Side-chain substitutions in a minibinder against a nucleotidyltransferase domain protein

A phenylalanine on one helix, surrounded by aspartates and glutamates, marked the centre of the site on the target, a nucleotidyltransferase domain protein from the Terrabacteria group. The binder was a helical protein of 82 residues. Every structure and outcome described here was predicted by computation, and none was measured.

Target sequence: MKGGVFMVYSISDLKNLIIPIIKKYKAENAILFGSHARNQATSDSDIDLIVIGGNTFDPTDIFAIAEDLYEQSGKKVDVYEINEINENTPLYFSIMKEGIRLE

Starting binder sequence: GRVMRAVRRVVAYVEEGPTDLGEIRARVREITAGLTNGQRKAVYRLLMPHRLQASNEGTPKSARQAAAYLDILKAIVVVMRQ

The two are predicted to dock like this:
Amino acid sequence: MKGGVFMVYSISDLKNLIIPIIKKYKAENAILFGSHARNQATSDSDIDLIVIGGNTFDPTDIFAIAEDLYEQSGKKVDVYEINEINENTPLYFSIMKEGIRLE
Amino acid sequence: GRVMRAVRRVVAYVEEGPTDLGEIRARVREITAGLTNGQRKAVYRLLMPHRLQASNEGTPKSARQAAAYLDILKAIVVVMRQ
């Protein structure tokens, strides 16, 4: 389904989109952050995502996740794996203040 | 070696300021031509710190570079899927 390029996804829509894809790659969970998490996204906003991979996850698969999401949504995905996030950086504080676990 | 040469070529390419996804995909295919998928994976593991550094720097230039690195890393996935 190629919907979504000209619309703003709700958190519920993002859960339905993202959870099956991260599970395909055996990731445990994800955290949404950025404009979608702040309810400030526009139709031009990227999806900002942290993947919580867990024990069986290959961290290089975060880019495959991003590509699959782009193919399904038309939205660019800014993606990191949770263990890449350094404390006391702007990215770290954004996640701590506004991150939404998708479970 | 071939992996490090490809990494250096990507870093130099990011300095050129690329923004067009189609052009980025073509350039990545060119840079990684002749590499095995194991070597391509090594290339992108070595590029991950460059992207993270650019993401953490917080300037408009570094933000564009981080976006370019992200597009490049995704393009390597596309090449590996052939």
């Amino acid at each position: 389904m190629k919907g979504g390029v000209f619309m703003v996804y709700s958190i519920s829509d993002l859960k339905n989109l993202i959870i099956p894809i991260i599970k395909k790659y055996k990731a445990e969970n994800a955290i949404l952050f950025g404009s979608h998490a702040r309810n400030q996204a526009t139709s031009d906003s990227d999806i900002d995502l942290i993947v919580i991979g867990g024990n069986t996850f290959d961290p290089t698969d975060i880019f495959a996740i991003a590509e699959d999401l782009y193919e399904q949504s038309g939205k660019k995905v800014d993606v990191y794996e949770i263990n890449e996030i350094n404390e006391n950086t702007p990215l770290y504080f954004s996640i701590m203040k506004e991150g939404i676990r998708l479970e | 070696g071939r992996v490090m040469r490809a990494v250096r070529r990507v870093v130099a390419y990011v300095e050129e300021g690329p923004t067009d996804l189609g052009e980025i995909r073509a350039r990545v295919r060119e840079i990684t031509a002749g590499l095995t998928n194991g070597q391509r994976k090594a290339v992108y593991r070595l590029l991950m710190p460059h992207r993270l550094q650019a993401s953490n720097e917080g300037t408009p230039k570094s933000a564009r570079q981080a976006a370019a690195y992200l597009d490049i890393l995704k393009a390597i996935v596309v090449v590996m899927r052939q």

The binder's third and fourth helices enclosed target Phe63 with Tyr44, Met48, Leu70, Leu73, Lys74 and Val77, while its basic side chains paired with nearby target acids. Each variant was made from, and compared with, the best design so far, called the template.

1. R51V, in the binder's third helix, was predicted to weaken binding. Arg51 had formed a salt bridge with target Asp78, hydrogen-bonded to the backbone of Val79 and rested against Tyr80. Valine can supply neither polar interaction, which may explain why no reliable pose emerged.

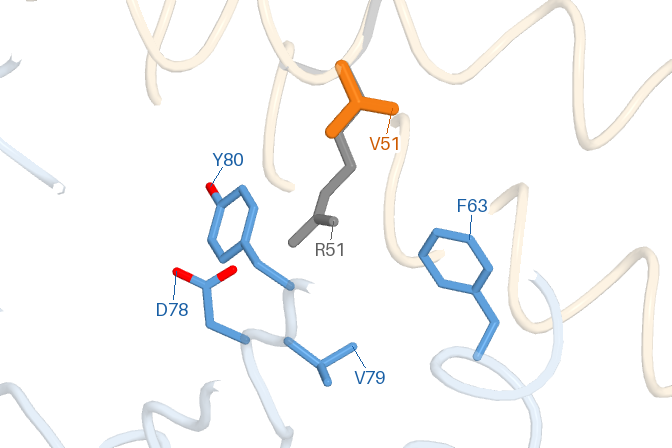
R51V laid onto the template's pose, with the old side chain gray, the new one orange, and target Phe63, Asp78, Val79 and Tyr80 blue. In every panel, a dashed line is a polar contact in that particular model; the text counts only contacts that most of the models share.

2. R51L with L70S ranked lower, and the complex could not be modelled with confidence. The pair removed both the arginine's charge and the fourth-helix leucine that lay against target Phe63 and Asp78, so either loss could have been responsible.

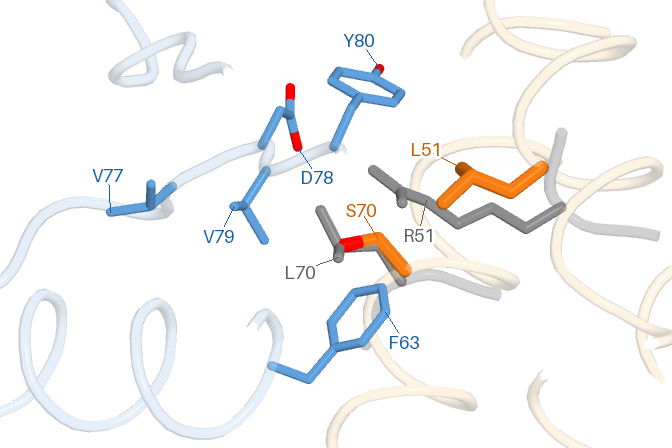
R51L and L70S beside target Phe63, Asp78, Val79 and Tyr80.

3. R45L with L70W left predicted binding essentially unchanged. Leu45 touched target Pro59 instead of pairing with Asp58, while Trp70 covered target Phe63, Ala66 and Val79. The new packing may have offset the lost salt bridge, and the starting design remained the template.

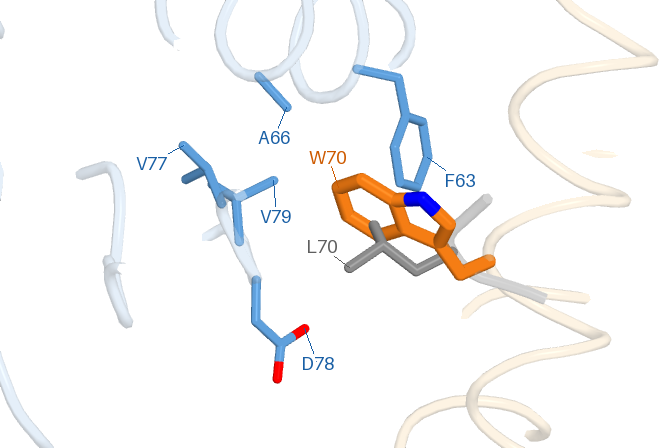
L70W beside target Phe63, Ala66 and Val79.

4. The predicted effect of L73M with K74H was negative. Both original fourth-helix residues had leaned on target Phe63, and the variant had no dependable pose. Poorer packing around the ring was a plausible cause, though neither substitution was tested alone.

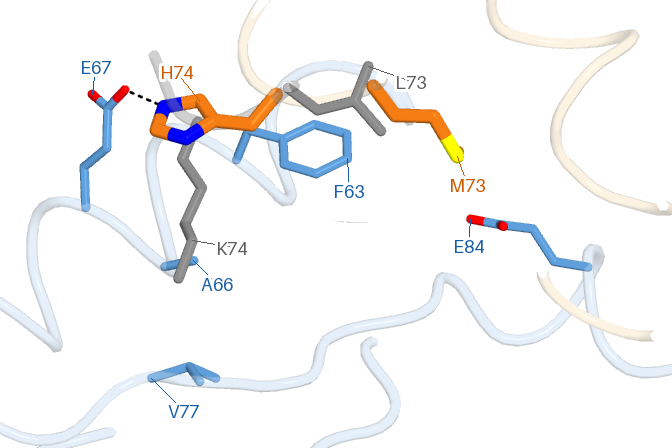
L73M and K74H near target Phe63, Ala66 and Glu67.

5. L70R was predicted to strengthen binding and entered the template. Whereas leucine had packed against target Phe63 and Asp78, arginine only grazed them and Asp46, although its charge probably suited these acidic surroundings. Elsewhere, binder Asn56 gained a hydrogen bond to the backbone of target Leu91, and binder Lys74 replaced Arg25 as the partner of target Glu67.

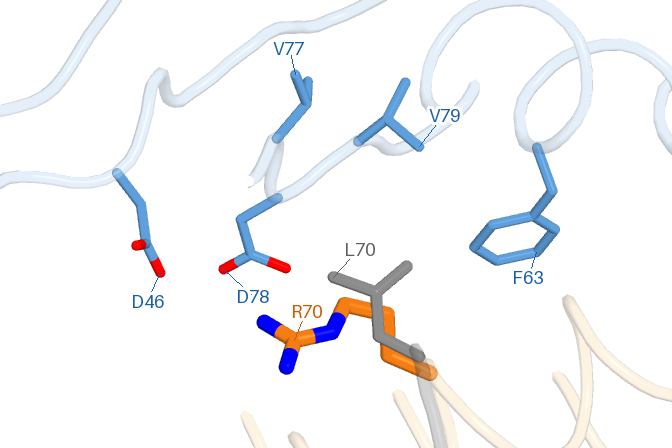
L70R among target Asp46, Phe63 and Asp78.

6. R81L, at the end of the fourth helix, was expected to reduce affinity sharply, and it yielded no credible pose. In this template Arg81 merely brushed target Ala64, so its contacts did not explain the loss.

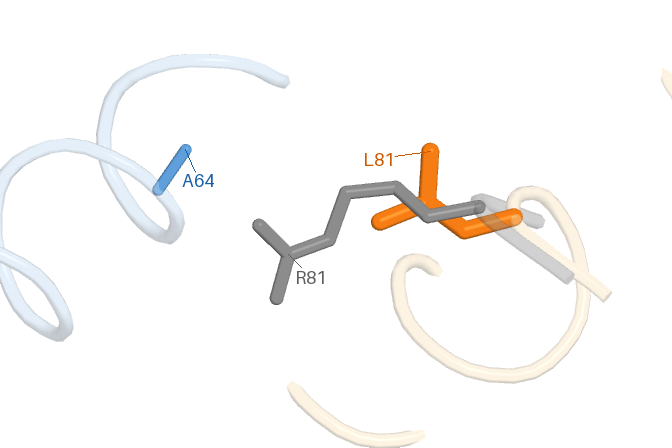
R81L next to target Ala64.

7. R51S ranked far lower, leaving the binder's placement uncertain. Serine is polar, but it is uncharged and was presumably too short to reproduce the arginine's links to target Asp78, Val79 and Tyr80.

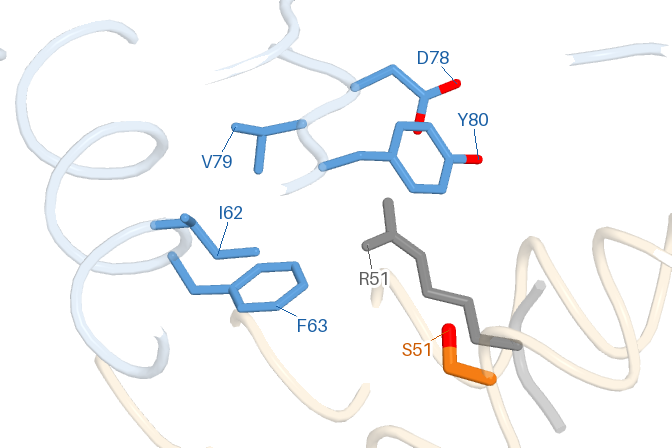
R51S with target Phe63, Asp78, Val79 and Tyr80.

8. M48R, in the third helix, was predicted to diminish binding. Arginine kept the methionine's contact with target Glu84 and even added a salt bridge to it. The contacts alone did not account for the decline, though a charged group may have been costly so near the hydrophobic centre.

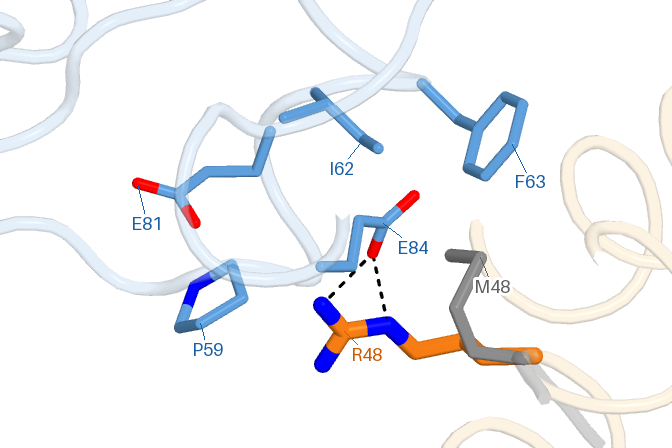
M48R near target Pro59, Ile62, Phe63 and Glu84.

9. For L52P, the predicted effect was strongly negative. Leu52 had rested on target Tyr80 and Glu84, and no trustworthy pose remained after its replacement. Proline lacks a backbone amide hydrogen and probably distorted the third helix.

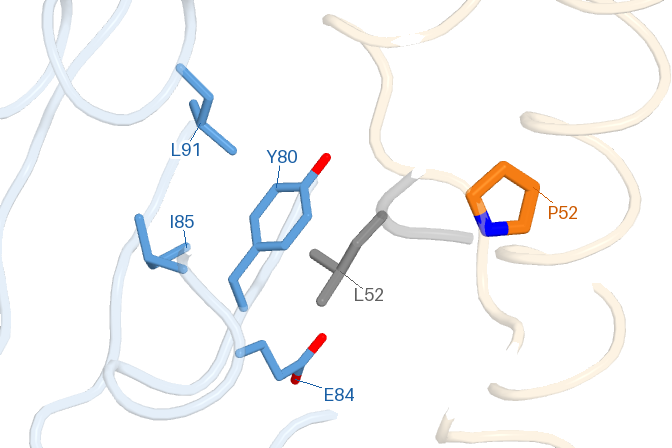
L52P beside target Tyr80, Glu84 and Ile85.

10. R81F was predicted to weaken binding greatly, and the complex was unresolved. The arginine's faint contact with target Ala64 again offered little explanation, but an aromatic ring appeared no more suitable than leucine.

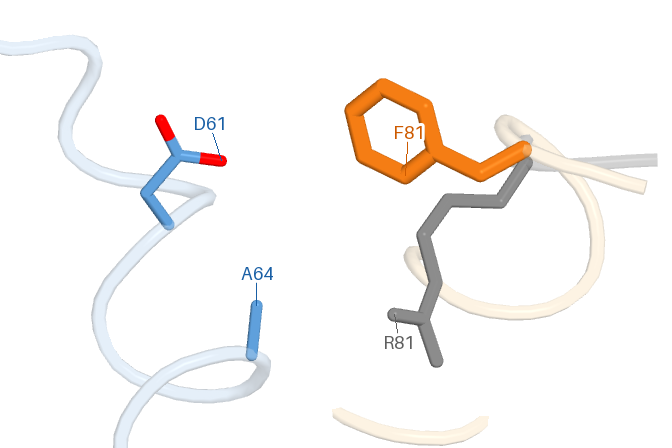
R81F laid onto the template's pose near target Asp61 and Ala64.

11. R81M also ranked far lower, without a convincing pose. Methionine approaches arginine in length and flexibility, which suggested that the charged tip mattered, perhaps through longer-range attraction to the acidic site.

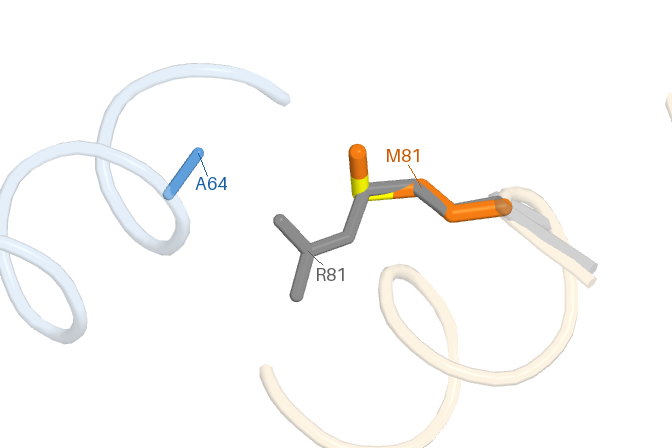
R81M overlaid on the template's pose beside target Ala64.

12. L52K was expected to reduce affinity markedly. Lysine might have paired with target Glu84, yet no reliable arrangement was found. The surface that leucine had covered, formed by target Tyr80 and Glu84, seemed to prefer a nonpolar partner.

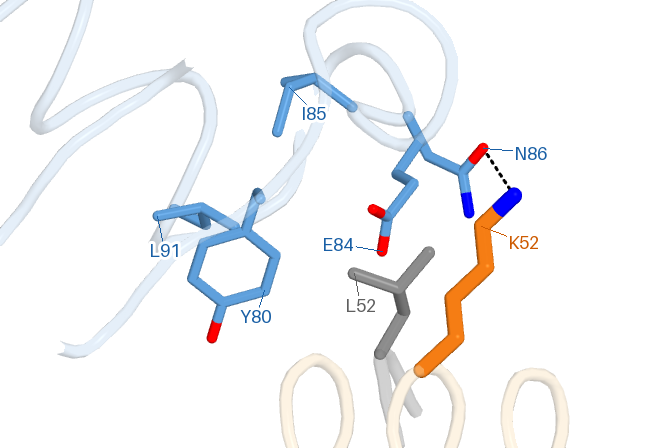
L52K near target Tyr80, Glu84 and Leu91.

13. L52V with V78R was predicted to boost binding, and both were carried forward. The smaller Val52 preserved the packing against target Tyr80 and Glu84, while binder position 78, in the fourth helix, had no consistent target contact before or after. A better fit or the added positive charge could have helped, but their effects were not separated.

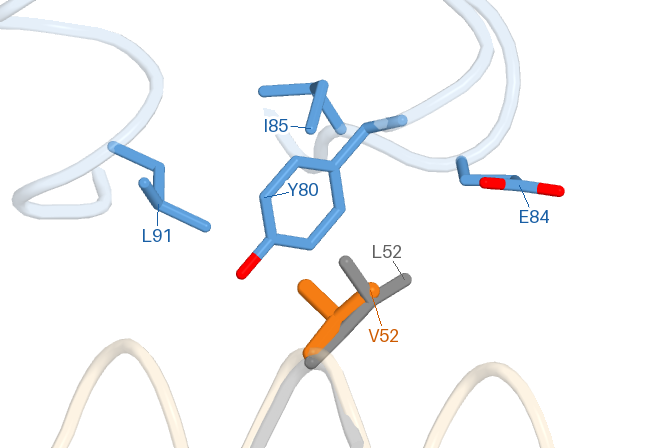
L52V with target Tyr80, Glu84, Ile85 and Leu91.

14. N56L with R81N ranked far below the new template and could not be placed confidently. Binder Asn56 had touched target Thr89 and Pro90 and hydrogen-bonded to the Leu91 backbone, which a leucine side chain cannot do. Binder Arg81 had by then bonded to target Thr60 and formed a salt bridge with Asp61. Either substitution may have caused the decline.

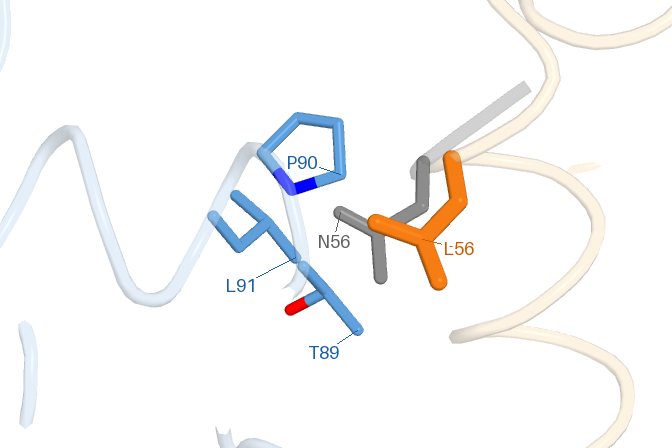
N56L laid onto the template's pose beside target Thr89, Pro90 and Leu91.

15. L73G was predicted to diminish binding. Glycine scarcely reached target Phe63, which leucine had covered, and the binder shifted, its Arg51 losing hold of target Asp78, Val79 and Tyr80. The leucine's bulk thus appeared to help keep the wider interface in register.

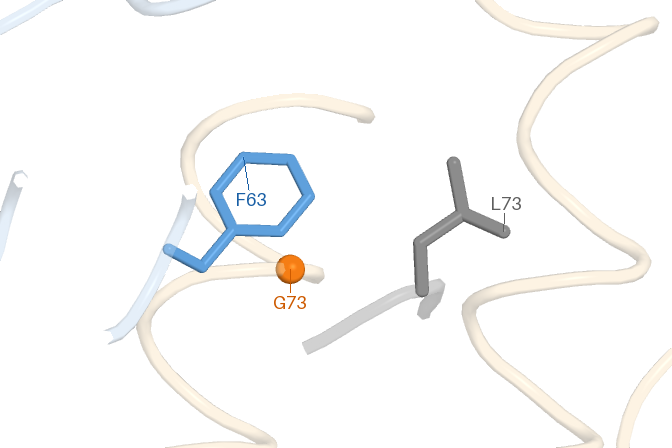
L73G facing target Phe63.

16. Y44M, in the third helix, was expected to enhance affinity greatly, and this variant became the template. Methionine lay against target Thr60 and Phe63, as tyrosine had. Its slimmer, flexible chain may have let the helix settle more favourably, since binder Lys41 gained a hydrogen bond to target Thr60 and a salt bridge to Asp61, and binder Arg45 paired with target Asp58. Some contacts were lost, including that of binder Lys74 with target Phe63.

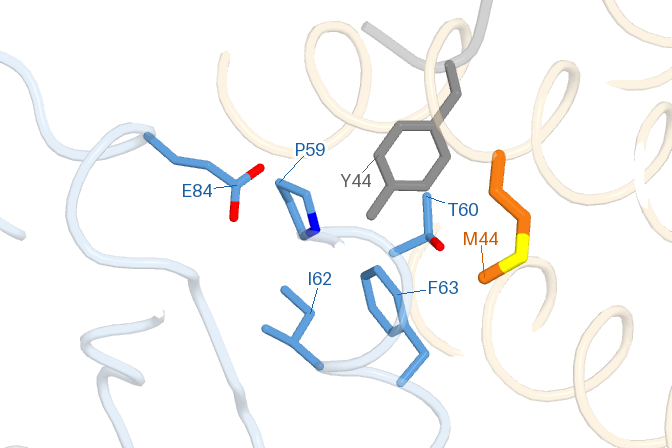
Y44M among target Pro59, Thr60, Ile62 and Phe63.

17. M48H ranked lower. Histidine met the same target residues as methionine in this template, Pro59, Thr60 and Phe63, but binder Ser55 lost its hydrogen bond to target Tyr80, and binder Asn56 left target Thr89. A rigid, polar ring probably fitted this patch less well.

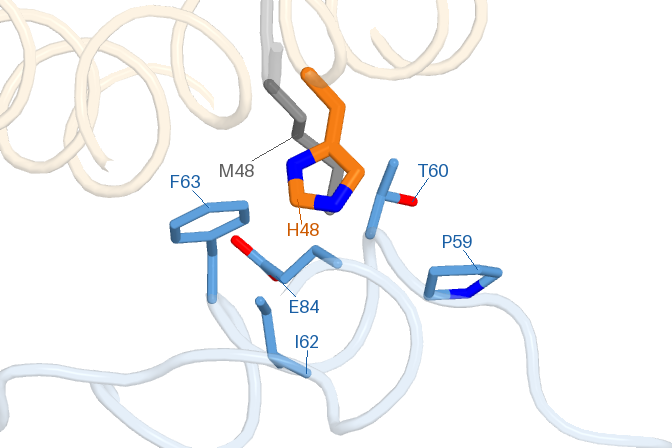
M48H against target Pro59, Thr60 and Phe63.

18. R51E with L73K was predicted to weaken binding severely. Glu51 gave up the arginine's bonds to target Asp78 and Val79 and sat near the like charge of target Glu84. Lys73 still touched target Phe63, but binder Met48 no longer did. Repulsion was a likely contributor, although the lysine's share was unknown.

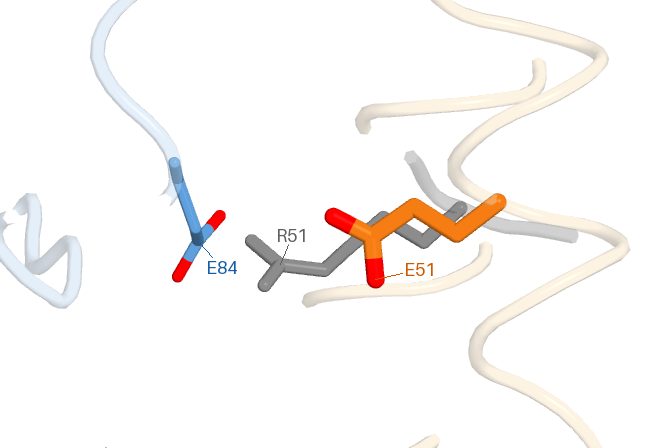
R51E near target Glu84, with the template laid onto the variant's pose.

The best design overall was variant 16, which carried Y44M, L52V, L70R and V78R. It ranked far higher than the starting design, and its interface was predicted with confidence.

Final binder sequence: GRVMRAVRRVVAYVEEGPTDLGEIRARVREITAGLTNGQRKAVMRLLMPHRVQASNEGTPKSARQAAAYRDILKAIVRVMRQ

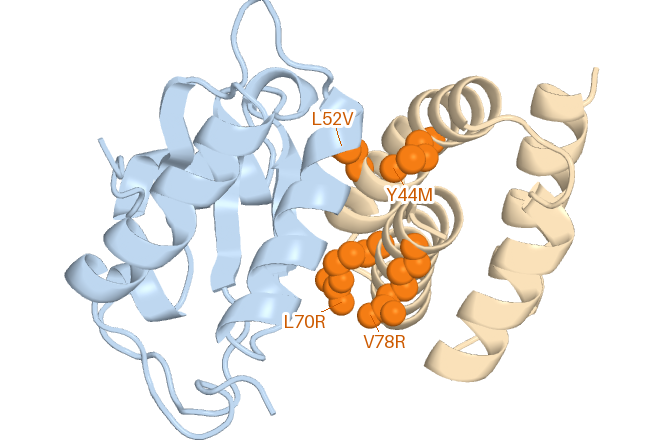
The whole final complex, with the target pale blue, the binder pale orange and the side chains that differ from the start as orange spheres.

The predictions favoured a binder with flexible nonpolar side chains around target Phe63, supplied by Met44, Met48 and Leu73 and supported by Val77. Methionine was preferred to tyrosine at position 44 and to arginine or histidine at 48. Binder position 52 suited valine or leucine against target Tyr80 and Glu84, with polar Ser55 and Asn56 reaching target Tyr80 and Thr89.

Around this core, the predictions favoured long, positively charged side chains. Binder Arg51 held target Asp78 and the Val79 backbone, and binder Arg81 finally engaged target Tyr25 and Asp68; every variant replacing either ranked lower. Binder Lys41 and Arg45 paired with target Asp58, binder Arg70 with target Asp78, and binder Arg78 with target Glu67. The changes to avoid, on these predictions, were loss of arginine at 51 or 81, proline or lysine at 52, polar replacements at 48, and removal of the side chain at 73.